# A nanobody against a Muribaculaceae DUF3795 protein

A phenylalanine on a target loop was the most distinctive residue of this site, ringed by side chains from the nanobody's framework, CDR1 and CDR3. The target was a DUF3795 domain-containing protein from Muribaculaceae. All structures and outcomes below were computed, and none was checked by experiment.

Target sequence: MEKKDCAAGANCCLECGEPLSGRCDKKFCGDYCRNAYNNRLHVSERRLMEGVNRKLAKNHKVLEKAAGPWSRLSELEKEGFAKSFFTGCRGYGICRTYECYDIRYRIAFGYLMKL

Starting nanobody (VHH): QVQLVESGGGSVQPGGSLRLSCVVSGYTDSVKLVGWFRQVPGKGLEWVSGIWRADSITYYADSVKGRFTISQDNAKNTVYLQMNSLKPEDTAMYYCAAAADLPYDGSYKDYWGKGTQVTVSS

Folding the sequences together gives this model.
Amino acid sequence: MEKKDCAAGANCCLECGEPLSGRCDKKFCGDYCRNAYNNRLHVSERRLMEGVNRKLAKNHKVLEKAAGPWSRLSELEKEGFAKSFFTGCRGYGICRTYECYDIRYRIAFGYLMKL
Amino acid sequence: QVQLVESGGGSVQPGGSLRLSCVVSGYTDSVKLVGWFRQVPGKGLEWVSGIWRADSITYYADSVKGRFTISQDNAKNTVYLQMNSLKPEDTAMYYCAAAADLPYDGSYKDYWGKGTQVTVSS
Repeated sequence: MEKKDCAAGANCCLECGEPLSGRCDKKFCGDYCRNAYNNRLHVSERRLMEGVNRKLAKNHKVLEKAAGPWSRLSELEKEGFAKSFFTGCRGYGICRTYECYDIRYRIAFGYLMKL
Repeated sequence: QVQLVESGGGSVQPGGSLRLSCVVSGYTDSVKLVGWFRQVPGKGLEWVSGIWRADSITYYADSVKGRFTISQDNAKNTVYLQMNSLKPEDTAMYYCAAAADLPYDGSYKDYWGKGTQVTVSS
């Protein structure tokens, strides 16, 4: 939105950029701009969380379909498994245990081992 | 350092049995998981069986389940693979592998033996 530039030291609407009059702590020229600004923040936060949830859901589906208790990690990655995404992890070394919702697993020898 | 030595391979007829041994030496307390793998020439490595050392929980590939048994003798730091009802498709080089915790950063390292040949032919 092209608007007349706010002068240095002037208070401007956070959404449309118009100069504001009145209180020095005023942030929006009106309800329309305030609502539009807040809507964009909610959508952005929701999209971030949905993106992570999609990767976790994909991982869960791949792990459910895995044939054996031990599966080659490279083959799971070809199916869409993203090893950086899990709902929790604990422990050290070879006993480091990852969780994808209700599925627990460990990784060794280039294999994923469902527990 | 952890070292692994396999033994017990050989030639048998179909339906026969062999017992493989994997002696683990070096920093054996750091070894938490031992696995058996096999490789047919020109093919990739195939996981066969595994055992968690602390609780003796065992795992088997579907192709060997019911025929192979993994076990351990902690006094001898040895892991065994009893292979029964052997088939020609079990012919492969068999490798023992151990996963061991590294002492300082919470990571692990795997160690591999040199392998022992199993041949099943009429």

Numbering runs sequentially along each chain, not by an antibody scheme. That phenylalanine, target F109, initially met binder L33, F37, A97, A99, D110 and W112. CDR3 also lay against the target loop carrying G93 and I94, while binder W47 and Y59 covered target P69 and W70.

Round 1. The G50S/Y108D variant's engagement with the target likely faded relative to the starting design. In CDR2, S50 rested on target W70, which glycine had only grazed. In CDR3, D108 kept target I94 but lost the tyrosine's contacts with target G93, I107 and A108, and binder G106 lost its backbone hydrogen bond to G93. Those losses may have outweighed the gain, and the starting design remained the current lead.

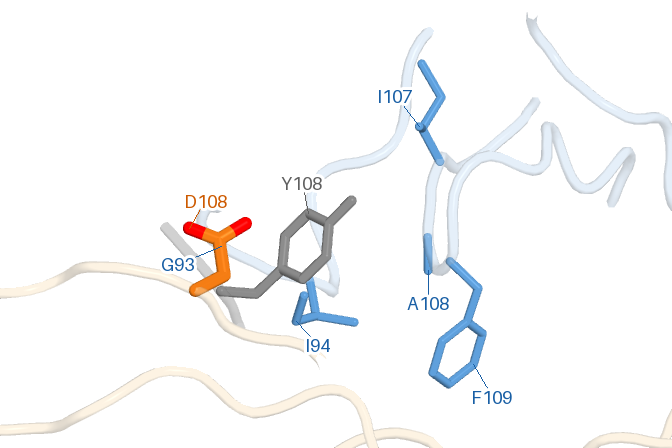
Y108D beside target G93, I94, I107, A108 and F109, with the old side chain gray, the new one orange and target residues blue. In every panel, a dashed line is a polar contact in that particular model; a bond that most other predictions lack is treated as absent in the text.

Round 2. With D55E and Y108A, the binder's predicted hold on the target tightened greatly. In CDR2, D55 had lacked a steady partner, whereas E55, one carbon longer, formed a salt bridge with target R106. Binder A108 kept only target I94, while binder W47 and Y59 both gained target M113. The salt bridge plausibly helped, and alanine may have suited the nonpolar I94 better than aspartate had, but neither change was tested alone. This variant became the current lead.

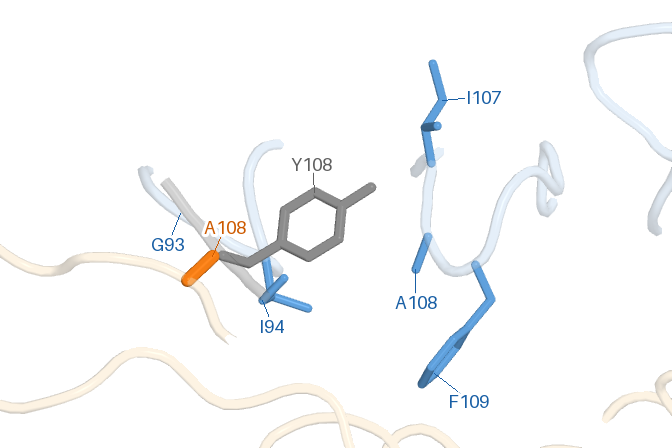
Y108A beside target G93, I94, I107, A108 and F109.

Round 3. The G50R/Y59F mutant looked like a large step backward in the predictions. In CDR2, R50 lay against target W70 and M113, while F59, lacking the hydroxyl, lost the hydrogen bond to the target K114 backbone. Binder Y60 also lost its backbone bond to W70. Either the missing bonds or a bulky charge on a hydrophobic patch could have been responsible. Both changes were dropped.

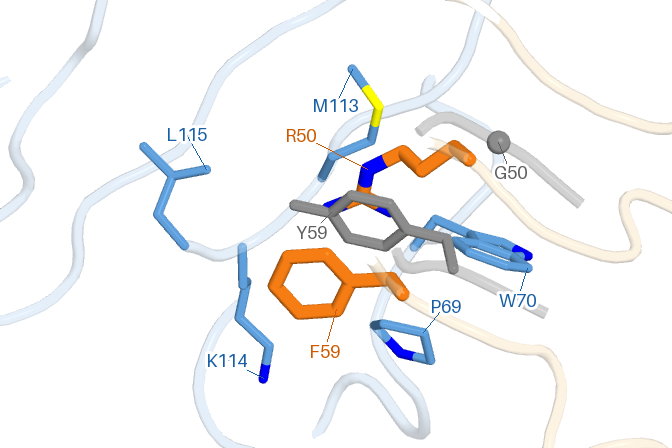
Y59F and G50R with target P69, W70, M113, K114 and L115.

Round 4. Carrying L33Y and Y59D, the nanobody was predicted to bind far more weakly than the current lead. It could not be placed reliably, so its contacts were unknown. In the lead, L33 of CDR1 sat on target F109 and M113, and Y59 covered target P69, W70 and M113. Tyrosine may have crowded the first spot, and aspartate may have matched the second poorly.

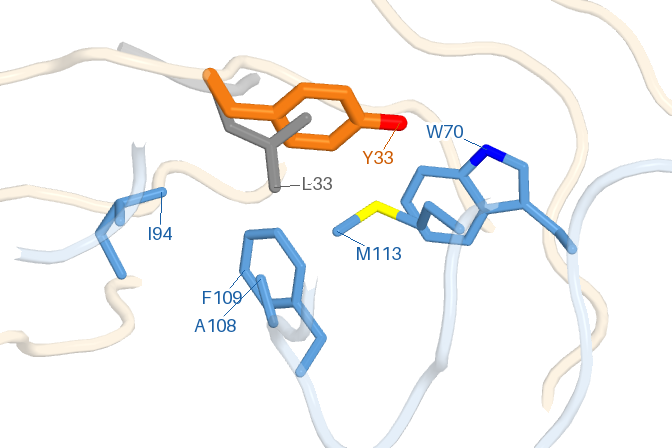
L33Y among target W70, I94, A108, F109 and M113.

Round 5. The W52Y/Y59M variant's modelled engagement with the target weakened. In CDR2, the smaller Y52 ring kept target R106 and M113 but no longer reached I94. M59 retained only target M113, giving up P69, W70 and the bond to K114. Reduced aromatic coverage was a reasonable explanation, and the current lead stood.

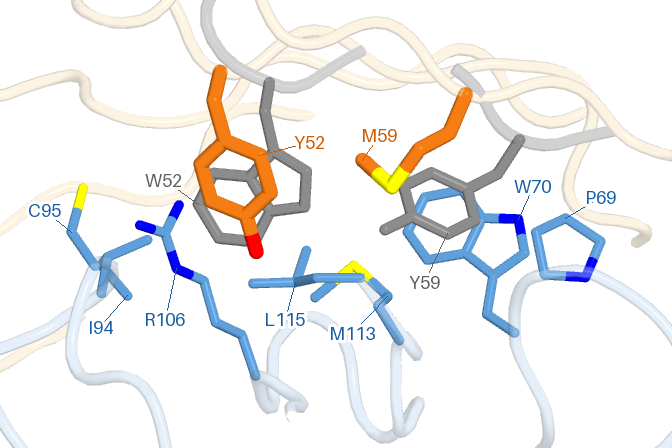
W52Y and Y59M with target residues including P69, W70, I94, R106 and M113.

Round 6. With A99T and D101F, the binder's expected hold loosened sharply. No dependable pose emerged for this CDR3 pair. In the current lead, A99 fitted against target I94 and F109, where a branched threonine may have lacked room. D101 had hydrogen-bonded to the target I94 backbone, which a phenylalanine side chain cannot do.

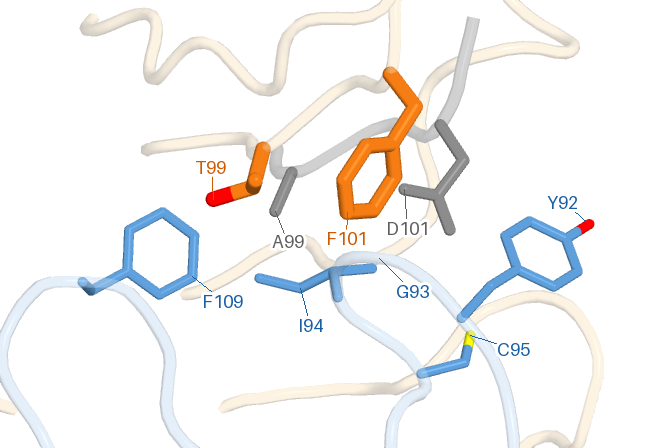
D101F and A99T with target Y92 to C95 and F109.

Round 7. Honestly, the Y59K/A99Q mutant looked like a major predicted setback. Its placement was too uncertain to read contacts from. Lysine replaced the ring that had lain on target P69 and W70 with a flexible, charged chain, and glutamine may have been too large and polar for the space beside target I94 and F109.

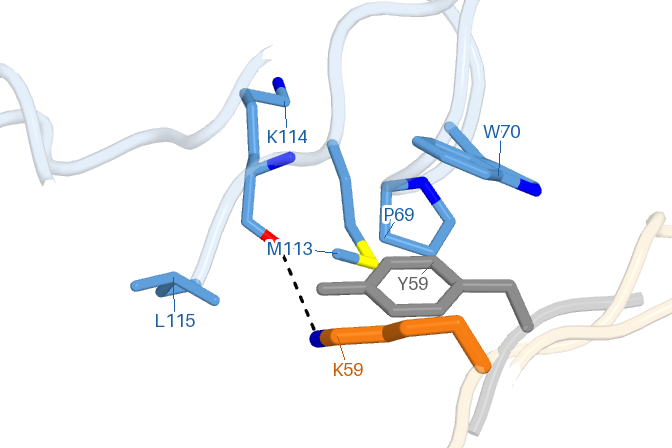
Y59K near target P69, W70, M113, K114 and L115.

Round 8. Carrying E55W and I57L, both in CDR2, the nanobody was computed to be a much weaker binder than the current lead. W55 lost the salt bridge to target R106 and found no stable replacement. L57 lost isoleucine's faint touch on target L115. The result fitted a useful role for the charge pair, though the second change prevented a clean test.

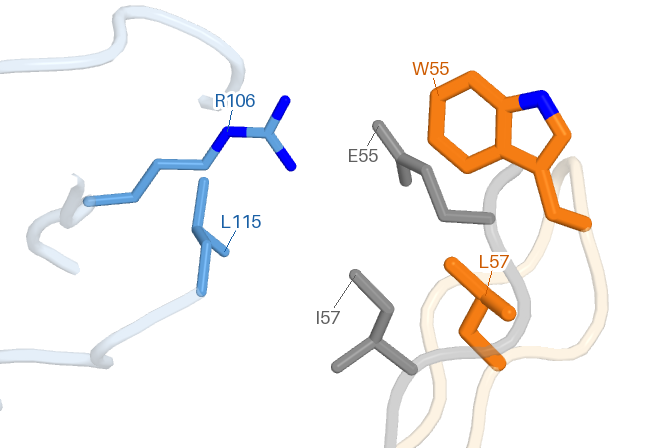
E55W and I57L with target R106 and L115.

Round 9. The L33F/G50W variant's predicted engagement fell steeply. No trustworthy complex was available to explain why. Both changes added bulk where the current lead had smaller residues, with L33 against target F109 and M113, and G50 just brushing target W70. Overcrowding was therefore a plausible cause.

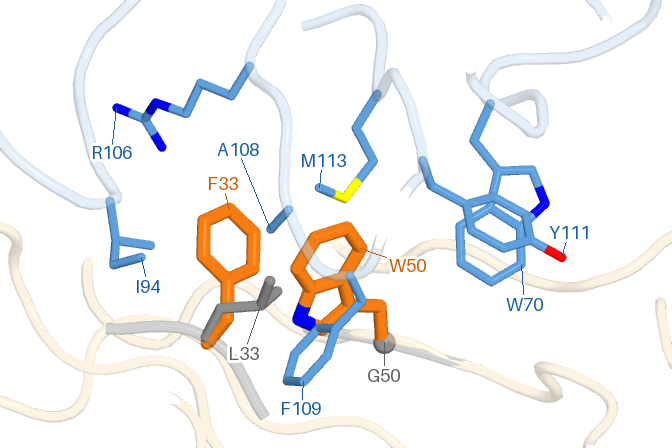
L33F and G50W laid onto the earlier design's pose, near target W70, F109, Y111 and M113.

Round 10. With Y59R and D101Q, the binder's modelled hold loosened. R59 bonded to the backbone of target K114 and L115 but left W70 and M113. Q101 kept the bond to target I94 but lost the packing on G93 and I94. Hydrogen bonds alone apparently did not replace the close fit of the earlier side chains.

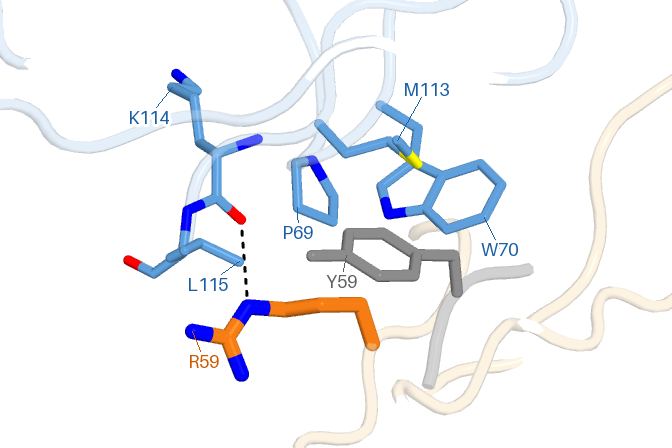
Y59R near target P69, W70, M113, K114 and L115.

Round 11. The E55R/D101P mutant looked, by prediction, like a long step backward. It had no well-defined pose, leaving only chemical inference. Arginine put a positive charge where glutamate had paired with the positive target R106. Proline removed the side chain that had bonded to target I94 and may also have distorted CDR3.

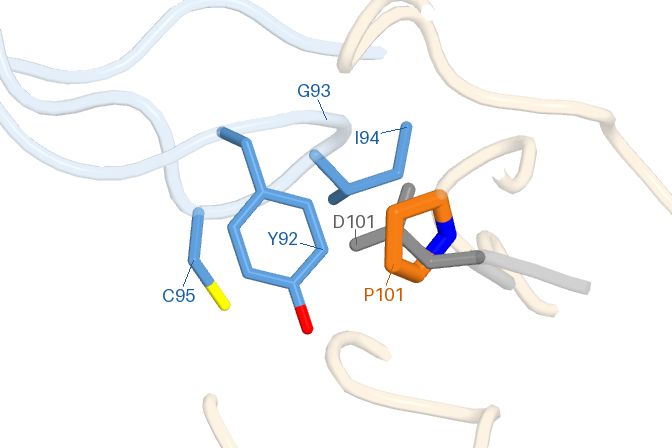
D101P laid onto the earlier design's pose, beside target Y92 to C95.

Round 12. Carrying Y59G and D101L, the nanobody was expected to bind much more weakly than the current lead. G59 only skimmed target P69 and W70, losing M113 and the bond to K114. L101 lay along target G93, I94 and C95 but made no hydrogen bond. The added nonpolar contact seemed a poor exchange for a ring and the polar links.

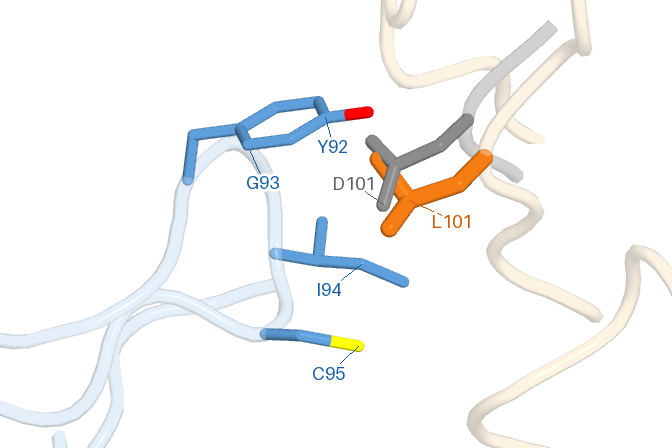
D101L beside target Y92, G93, I94 and C95.

Round 13. The A98D/D101A variant's computed engagement faded markedly. Its position on the target was unresolved. In CDR3, A98 had been at the edge of target F109, so aspartate may have brought charge into nonpolar surroundings. Alanine at 101 offered no side-chain hydrogen bond to target I94.

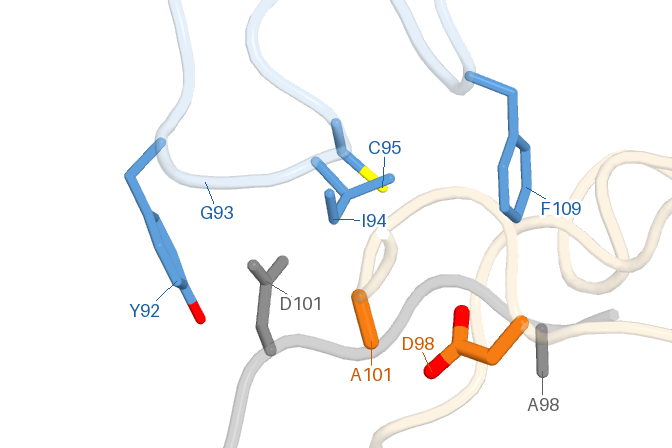
D101A and A98D laid onto the earlier design's pose, with target Y92 to C95 and F109.

Round 14. With D101N and D110N, the binder's predicted hold tightened. N101 kept the bond to the target I94 backbone and added one to that of Y92, while resting on Y92 and G93. Unlike aspartate, asparagine can donate as well as accept hydrogen bonds, which may have suited this loop. N110, also in CDR3, stayed on target F109, where shedding a charge could have helped too. Their contributions could not be separated, and both were carried into the new current lead.

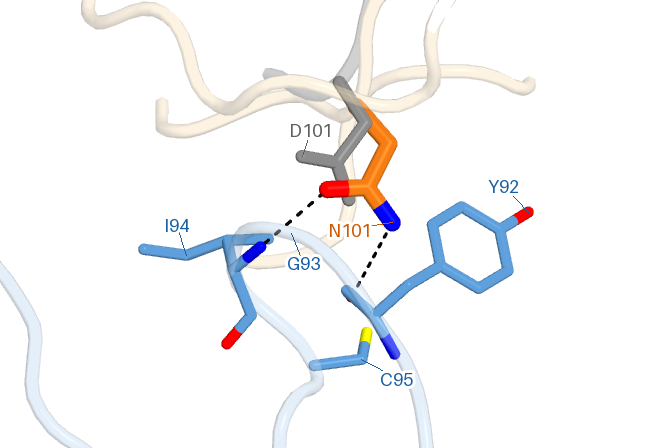
D101N beside target Y92, G93, I94 and C95.

Round 15. Honestly, the I57M/Y59I mutant looked like a large predicted decline from the current lead. M57 touched target L115 as isoleucine had. I59 kept target P69, W70 and M113 but lost the bond to K114, and binder Y60 lost its backbone bond to W70. Hydrophobic contact alone appeared insufficient here.

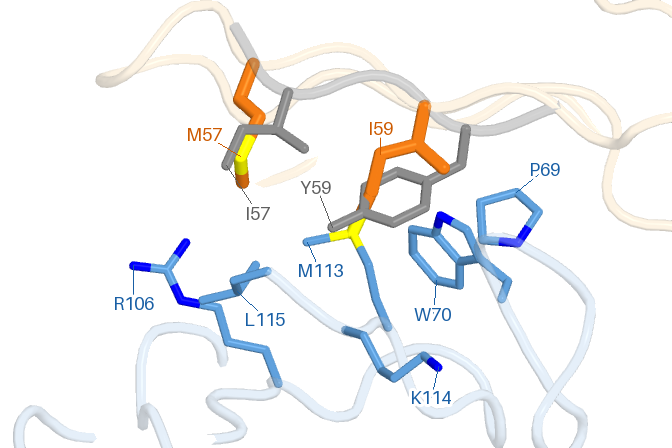
Y59I and I57M with target residues including P69, W70, M113, K114 and L115.

Round 16. Carrying W52Y and Y59F, the nanobody was predicted to be a weaker binder than the current lead. Y52 again fell short of target I94. F59 kept target W70 and M113 but lost P69 and the bond to K114, and the bond from binder Y60 disappeared too. Even these conservative aromatic swaps seemed to cost useful contacts, and neither was kept.

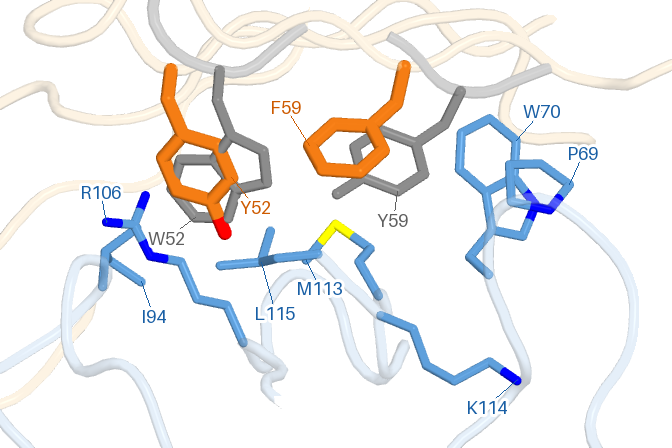
Y59F and W52Y with target residues including P69, W70, I94, R106, M113 and K114.

The best design overall came from round 14. It carried D55E, D101N, Y108A and D110N, had a confidently modelled interface, and was predicted to be far better than the start.

Final sequence: QVQLVESGGGSVQPGGSLRLSCVVSGYTDSVKLVGWFRQVPGKGLEWVSGIWRAESITYYADSVKGRFTISQDNAKNTVYLQMNSLKPEDTAMYYCAAAANLPYDGSAKNYWGKGTQVTVSS

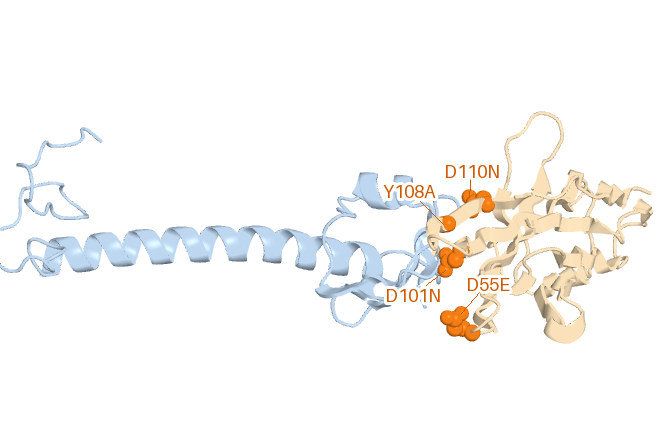
The whole final complex, with the target pale blue, the binder pale orange and side chains that differ from the start as orange spheres.

For this target, the predictions favored a hydrophobic core with well-placed polar links around it. Binder L33, F37, W47, A97, A99 and W112 surrounded target F109, and binder W52 spanned target I94, R106 and M113. Binder position 59 favored tyrosine, whose ring covered target P69, W70 and M113 while its hydroxyl could reach the K114 backbone. The preferred binder also had glutamate at 55 facing target R106, alanine at 108 against target I94, asparagine at 101 along the target Y92 to I94 backbone, and asparagine at 110 beside target F109.

The predictions disfavored variants that added bulk at binder positions 33, 50 or 99, put aspartate at 98 or 108, shrank W52, replaced Y59, removed the acid at 55, or made 101 nonpolar or longer. Because every change was tested with a partner, these preferences for individual positions remained inferences.